Client: My target is the Fic protein (filamentation induced by cAMP) from Gammaproteobacteria: MTNEQKKALFSSTRMHSELVYNMTKLESNPYTYSEVKTLLDGITVGGRKLSDQEQVLRVSHAWEELRSQIAQNTFTLTKENFIHFNQIVAENEALMVGSFRTGQVYIAGVEKYTPPKAEYLDDIFTQMLNDFHQLDLNTHDKAFWLFLQCARHQFFYDGNKRTAQLMMNGFLLTNGLAVVSIPARLKRSYDRKMTRFYDTNKMEPMMNFLRKLAASGRYE

My starting design is a 93-residue minibinder: SRPPTTPRERRLARRAERLLTQILDDLHQLFYGRGVSRAERRRRARSVRRNLRRLQELAGQGSPEAARAYREVIYDLQDGEKGLQFLDEIINN

The predicted pose of the binder on its target:
């Protein structure tokens, strides 16, 4: 691993509670940042549903798995690894895990766009990765493109955004770049921009949103 | 930040890079190393502590590279003061 890869990996380790909090808050999980830290320290949080607790713990496990794959140089952008991360984050939440969905899904709040029929998902995934590898874009823009395409295609019954974020960040970490996390405070703006992206397939507003997040370096 | 322009500045920058490389290798083994003995964990934690001190000394000699490297590592080690306690816990266990 290069020094840049080691720095990015170690920084994401320090940010673990923040990464878990941000990702679960985008799923409307009621845990606060301090409640996430308490739970990750092994202390239960009173008055919370078991399903919300399980989601926090599964997202935490997924970030640990991602960093382990980067540290061992085993991270890959493959169907198998997408499914692996989805199973971690969506087990006991999704209708099924362990494969791409076999039935139709719809995106809440999105009226004009319908995700692809399940029978096309294998071909769509293969074409998406071929397009990804041929993009003439910088590394951040490629990562954001991948996130948005994965989210819009809805390869899974649930956990599509969490899975897409993990795979985007796996690509960033592999290239020695800091993780990009969508702050919980920006959930409302994020949700609006994603809904418009789902309906229109116009990526640029979300690309600009993600670029601004990447430009907000902690050391600058 | 300006790149180093004198032979002295270049020597200090190279020393800072070597220290940072060793620190990151040690931290990587402490966090992700497999089969690392307690003795090796203590040795690497002592090495991180020593090399952080050396980065601080280079920063005091006017190396902006050392100052940046020190800040980056300390920030990632939990706000400085707590970061040194992390290393001490490893050394004493």
């Amino acid at each position: 691993m290069t020094n840049e890869q080691k720095k990015a990996l170690f920084s994401s380790t320090r940010m673990h509670s923040e990464l878990v909090y941000n990702m679960t808050k985008l799923e409307s999980n009621p845990y606060t940042y301090s409640e996430v830290k308490t739970l990750l320290d092994g202390i239960t949080v009173g008055g919370r549903k078991l399903s919300d607790q399980e989601q926090v713990l599964r997202v935490s496990h997924a970030w640990e798995e991602l960093r382990s794959q980067i540290a061992q140089n085993t991270f890959t952008l493959t169907k198998e690894n997408f499914i692996h991360f989805n199973q971690i984050v969506a087990e006991n939440e999704a209708l099924m895990v362990g494969s791409f969905r076999t039935g139709q899904v719809y995106i809440a709040g999105v009226e004009k766009y319908t995700p692809p029929k399940a029978e096309y998902l294998d071909d769509i995934f293969t074409q998406m990765l071929n397009d990804f590898h041929q993009l003439d874009l910088n590394t951040h823009d490629k990562a954001f493109w991948l996130f948005l395409q994965c989210a819009r295609h809805q390869f899974f019954y649930d956990g599509n955004k969490r899975t897409a974020q993990l795979m985007m960040n796996g690509f960033l970490l592999t290239n020695g770049l800091a993780v990009v996390s969508i702050p919980a405070r920006l959930k409302r703006s994020y949700d609006r921009k994603m809904t418009r992206f789902y309906d229109t397939n116009k990526m640029e507003p979300m690309m600009n949103f993600l670029r601004k997040l990447a430009a907000s370096g902690r050391y600058e | 930040s300006r790149p180093p322009t004198t032979p002295r500045e270049r020597r200090l920058a190279r020393r800072a890079e070597r220290l940072l490389t060793q620190i990151l290798d040690d931290l990587h083994q402490l966090f992700y190393g497999r089969g690392v003995s307690r003795a090796e964990r203590r040795r690497r934690a002592r090495s991180v502590r020593r090399n952080l001190r050396r980065l601080q000394e280079l920063a005091g000699q006017g190396s902006p590279e050392a100052a940046r490297a020190y800040r980056e590592v300390i920030y990632d080690l939990q706000d400085g003061e707590k970061g040194l306690q992390f290393l001490d816990e490893i050394i004493n266990n």

How does it sit?

Consultant: Every structure and binding effect here is computed, and none is measured. The binder lies mainly against the target's N-terminal helix. On binder helix 1, L24, L27, H28, F31 and Y32 supply packing, while E17, T21 and D25 make polar contacts. Helix 3 adds E72, Y75, D76 and L77, reaching target K7, F10, S11 and R14, and also R218 and Y219 near the target's C-terminus.

Client: Binder D25 forms a salt bridge with target K6. Is predicted binding gained or reduced with D25N?

Consultant: Reduced, and the model no longer places the binder reliably. Asparagine has a similar shape but no charge, so the attraction to the lysine probably matters.

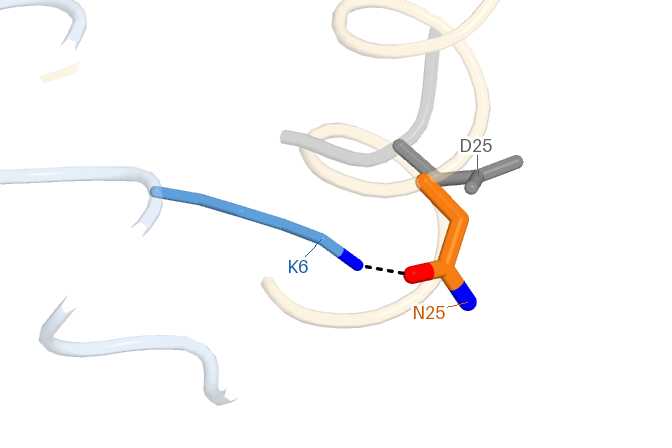
D25N beside target K6, with the old side chain gray, the new one orange and target residues blue. Only one of the repeated predictions is pictured each time, with dashes for its possible hydrogen bonds; the description keeps to bonds found in a majority of the models.

Client: Binder L24 packs against target N3, K6 and K7. Would you label L24H a predicted gain, a loss or neutral?

Consultant: A large loss, with no dependable pose. Leucine can nestle against the hydrocarbon stems of lysines, which a rigid, polar ring probably does less well.

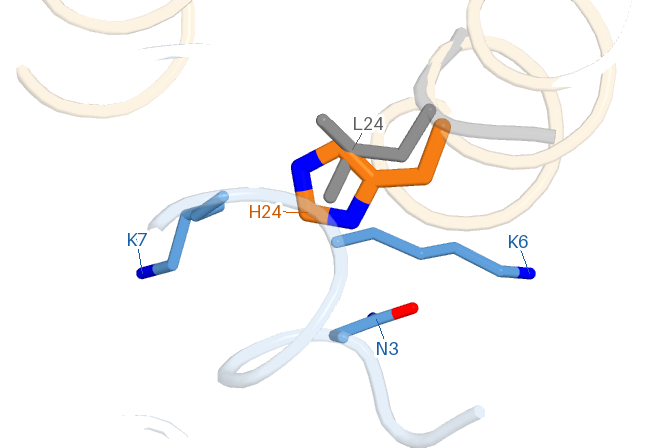
L24H laid onto the earlier design's pose, with target N3, K6 and K7.

Client: V73, in binder helix 3, has no lasting contact with the target. Would V73A be a stronger or a weaker candidate?

Consultant: Much weaker, by prediction, and its position on the target becomes uncertain. Contacts don't explain this; valine may support the binder's own fold.

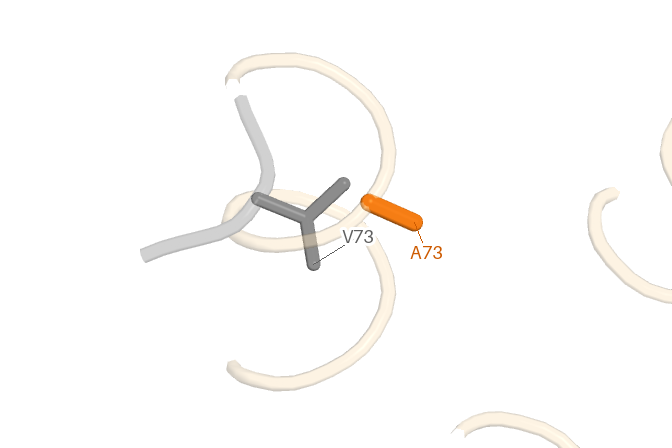
V73A, with no target residue close enough to draw.

Client: Binder Y75 packs against target R14 and R218, hydrogen-bonding to R218 and, through the backbone, to R14. Does Y75N gain or lose predicted binding?

Consultant: It gains, becoming the best design so far. N75 only grazes target R218, but binder D76 picks up a hydrogen bond to target S11. Binder E81 also nears target D41, a like charge. Removing the bulky ring may let helix 3 settle better against the target.

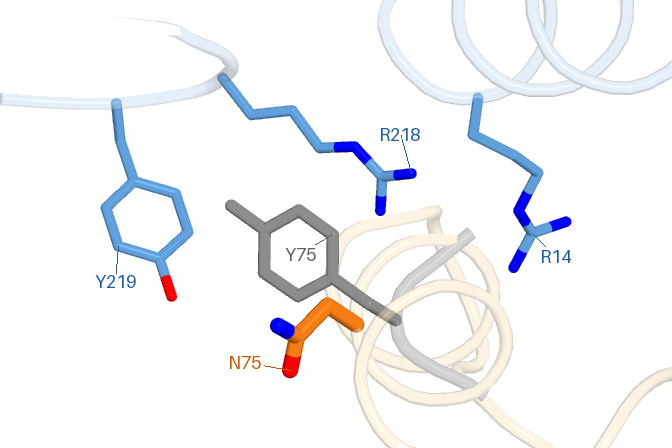
Y75N with target R14, R218 and Y219.

Client: The next round, keeping N75, is E17L+E72D+F86W. Binder E17 hydrogen-bonds to target N3, E72 packs and forms a salt bridge with target K7, and F86 in helix 4 rests on target R14. Predicted gain, loss or neutral?

Consultant: A large gain, so all three carry forward. L17 and D72 only brush their old partners, while W86 still packs against target R14. Binder D76 takes over the salt bridge to K7. Binder E81 leaves target D41, and binder G83 loses a backbone hydrogen bond to R14. Tryptophan's broader face may suit the arginine, and less repulsion may help, but no replacement can be credited separately.

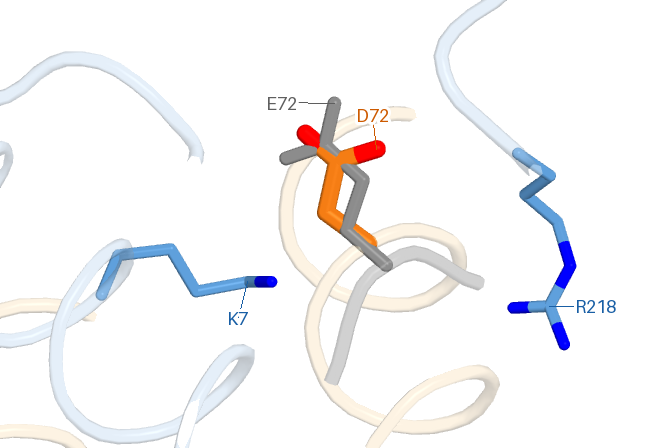
E72D with target K7 and R218.

Client: Binder L77 packs against target F10 and makes a backbone hydrogen bond to target R14. Is L77M a stronger or a weaker candidate?

Consultant: Stronger, the prediction suggests, and it is now the best design so far. M77 keeps the same contacts, so they don't explain the gain. A flexible, unbranched side chain may fit the phenylalanine ring more closely.

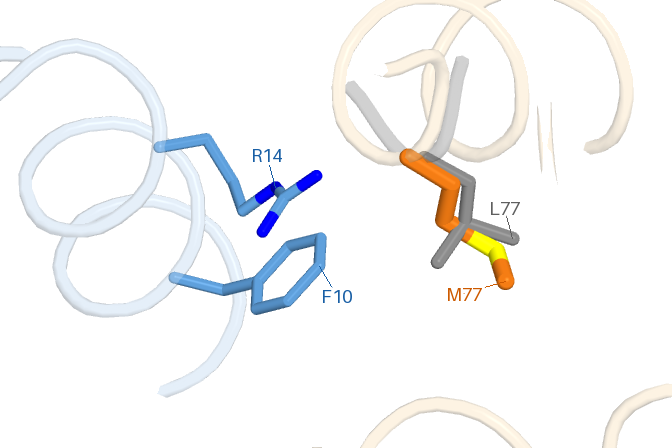
L77M with target F10 and R14.

Client: Now D25Y+M77V+D79S. Binder D25 pairs with target K6, M77 contacts target F10 and R14, and D79, in a loop, just skims R14. Is predicted binding gained or reduced?

Consultant: Greatly reduced, and no reliable pose emerges. Losing the charge at 25 is a suspect, given D25N, and valine may be too short for F10. This round can't separate the causes.

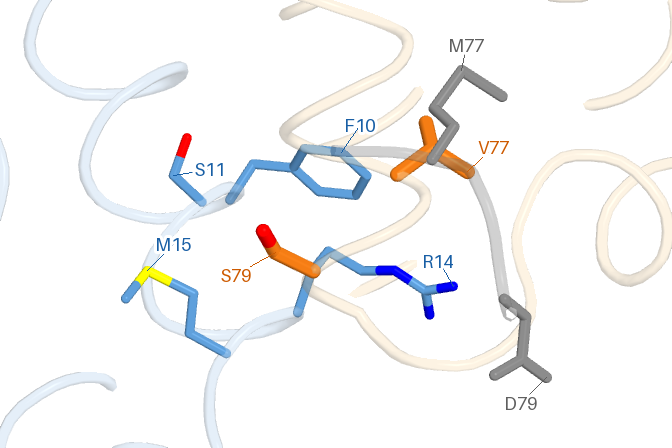
M77V and D79S laid onto the earlier design's pose, with target F10, S11, R14 and M15.

Client: How would you label the prediction for R34K+D72N+M77L? Binder R34 is a loop residue without a steady contact, D72 lies against target K7, and M77 meets target F10 and R14.

Consultant: A large loss. K34 brushes target Q72, and N72 only grazes target K7, Y219 and E220. L77 keeps methionine's contacts, but binder W86 comes off target R14. That separation, the missing charge near K7 and the return to leucine could each contribute.

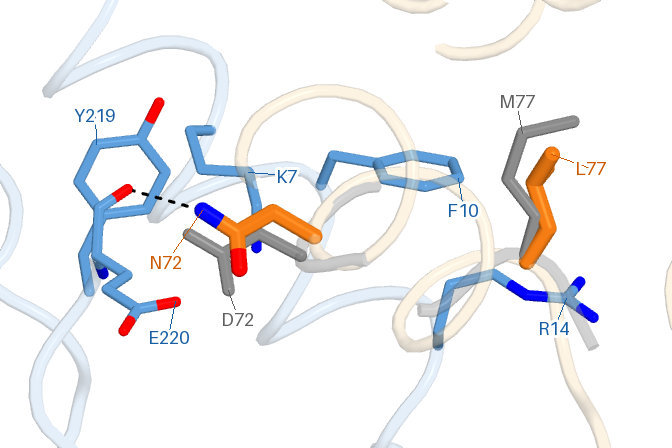
M77L and D72N with target K7, F10, R14, Y219 and E220.

Client: Binder H28 packs against target M1, K6 and A71, with D72 on target K7 and M77 on F10 and R14. Is H28Y+D72Y+M77Y stronger or weaker?

Consultant: Far weaker, it seems from the model, which can't settle on a placement. The added tyrosines may crowd the interface, though none can be singled out.

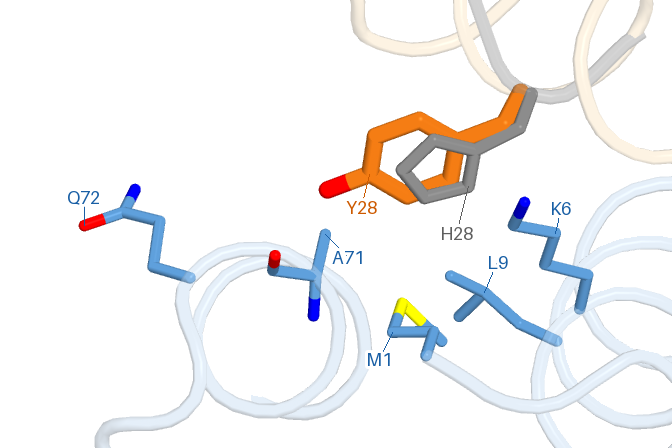
H28Y laid onto the earlier design's pose, with target M1, K6, L9, A71 and Q72.

Client: Binder Y32 packs against target L9, R67 and A71 and hydrogen-bonds to target T13. Is predicted binding gained or reduced with Y32F?

Consultant: Reduced. F32 keeps the packing but loses the hydrogen bond. Since only the hydroxyl is removed, that bond is probably worth having.

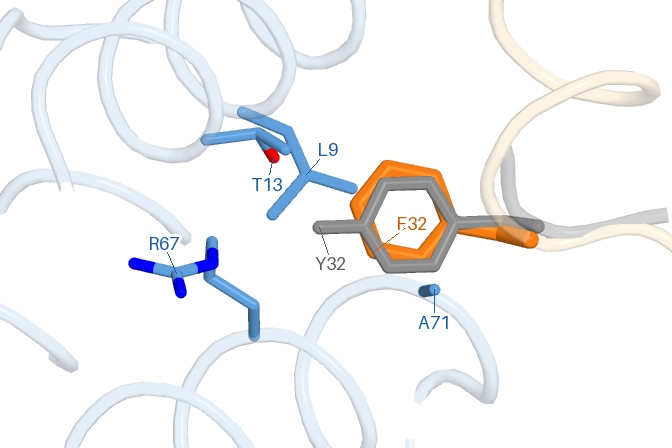
Y32F with target L9, T13, R67 and A71.

Client: What about D79S alone, where the binder's aspartate only skims target R14? Gain, loss or neutral?

Consultant: A large predicted loss. S79 makes no steady contact, binder W86 leaves target R14, and the salt bridge to target K7 passes from binder D76 to D72. The aspartate may hold the loop in shape or attract the arginine from a distance. It could also account for much of the earlier loss with D25Y+M77V+D79S.

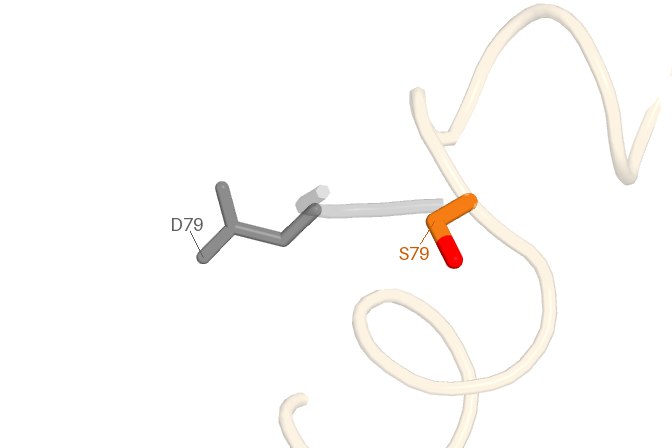
D79S with the old binder laid onto the new pose, and no target residue close enough to draw.

Client: Would H28L be stronger or weaker? The binder's histidine sits against target M1, K6 and A71.

Consultant: Much weaker, by prediction. L28 keeps target M1 and A71 but loses K6. Binder L24 now reaches target F10, and N75 gains a backbone hydrogen bond to target R14. However, binder F31 leaves target T13, and D76 loses its bonds to target K7 and S11. Histidine's flat, polar ring may help keep both helices aligned on the target.

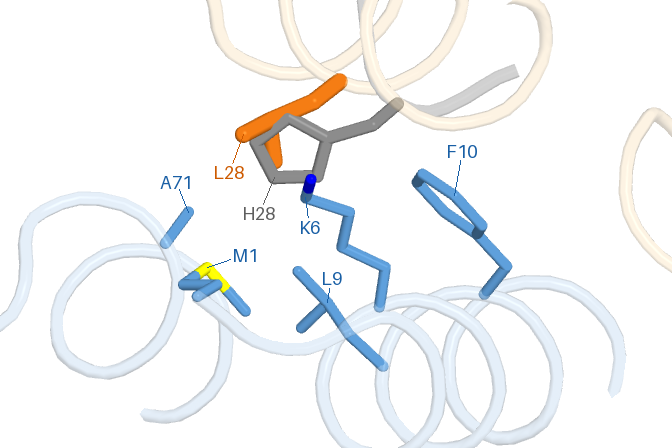
H28L with target M1, K6, L9, F10 and A71.

Client: Back to binder Y32, with its packing on target L9, R67 and A71 and its bond to T13. Does Y32H gain or lose predicted binding?

Consultant: It loses heavily, leaving no trustworthy pose. Histidine can hydrogen-bond, but it is probably too short to reach T13 and too polar to replace the packing.

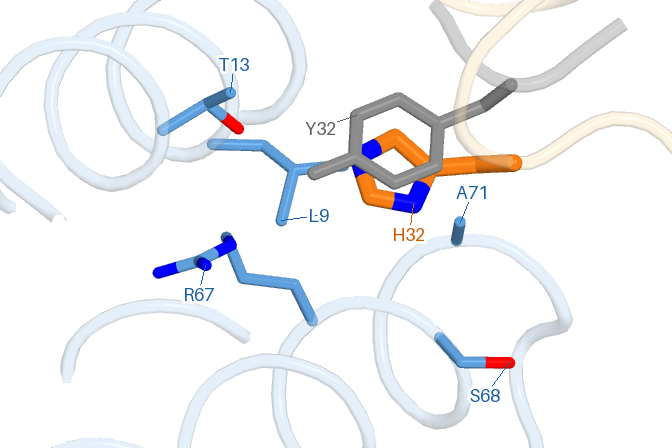
Y32H with target L9, T13, R67, S68 and A71.

Client: And how would you label Y32I, replacing that same tyrosine and its contacts?

Consultant: A large predicted loss, again with uncertain placement. Isoleucine is hydrophobic but has neither ring nor hydroxyl. Since phenylalanine costs less, a six-membered aromatic ring seems to matter most, with the hydroxyl adding to it.

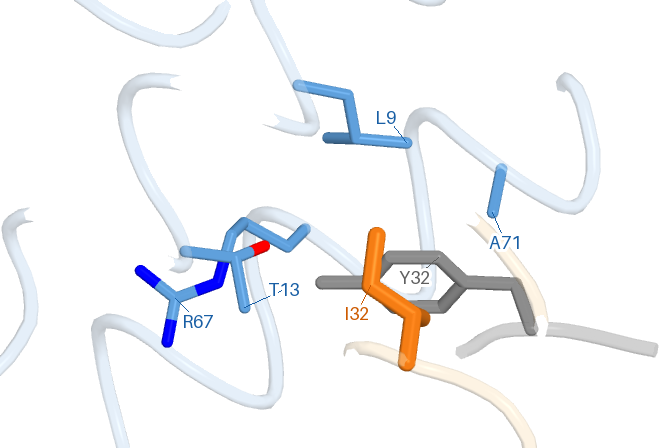
Y32I with target L9, T13, R67 and A71.

Client: Is L24Y+F31Y+Y32K stronger or weaker? Binder L24 lies on target N3, K6 and K7, F31 on target F10 and T13, and Y32 on target L9, T13, R67 and A71.

Consultant: Far weaker in the model, with no convincing pose. Lysine removes the ring at 32 and would put positive charge near target R67, while tyrosine may be too bulky at 24. We can't judge F31Y separately.

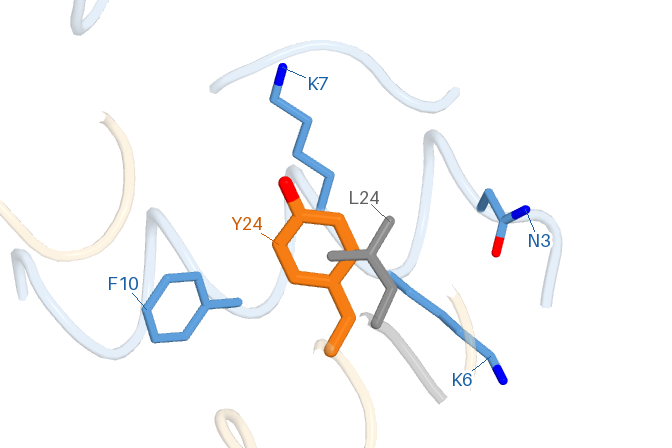
L24Y with target N3, K6, K7 and F10.

Client: Binder T21 packs against target N3 and hydrogen-bonds to it. Is predicted binding gained or reduced with T21I?

Consultant: Sharply reduced, and the binder has no reliable placement. Isoleucine keeps the branching but adds bulk and lacks the hydroxyl, which probably anchors this end of helix 1.

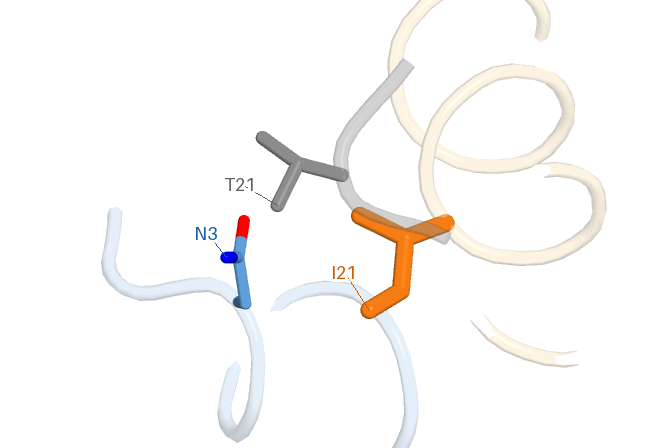
T21I with target N3.

Client: Which design is best overall?

Consultant: The one carrying E17L+E72D+Y75N+L77M+F86W. It is predicted to bind much better than the start, with a confidently modelled interface. Its sequence is: SRPPTTPRERRLARRALRLLTQILDDLHQLFYGRGVSRAERRRRARSVRRNLRRLQELAGQGSPEAARAYRDVINDMQDGEKGLQWLDEIINN

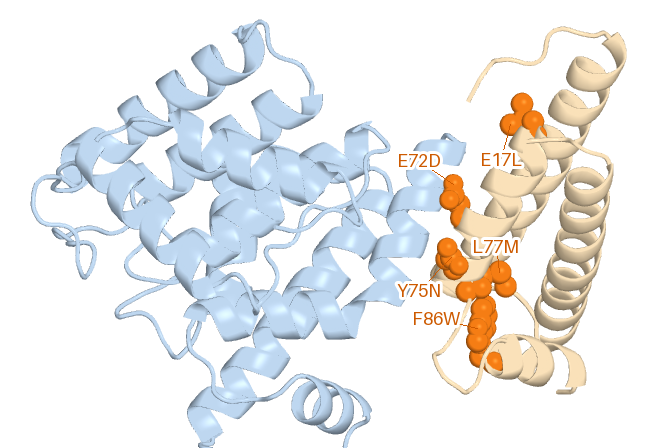
The whole final complex, with the target pale blue, the binder pale orange and side chains that differ from the start as orange spheres.

Client: So what does this target want from a binder?

Consultant: The predictions favor hydrophobic packing around target F10, bordered by polar partners for the N-terminal helix. On binder helix 1, that means a small hydroxyl-bearing T21 for target N3, aliphatic L24 along K6 and K7, acidic D25 for K6, and H28 against M1, K6 and A71. Binder Y32 offers a ring to target L9, R67 and A71 and a hydroxyl to T13.

Binder L27, F31 and M77 cover target F10, with methionine preferred over leucine at 77. Acidic D76 serves target K7 and S11, and asparagine is favored over tyrosine at 75. Binder D72 on target K7 and W86 on R14 belong to the best design, though their separate value is unknown.

The predictions argue against removing the charge at binder position 25, putting rings at 24, or replacing T21, H28 or Y32 with side chains that lack their polar groups or shape. They also favor leaving V73 and D79 alone, even though these make little or no contact with the target.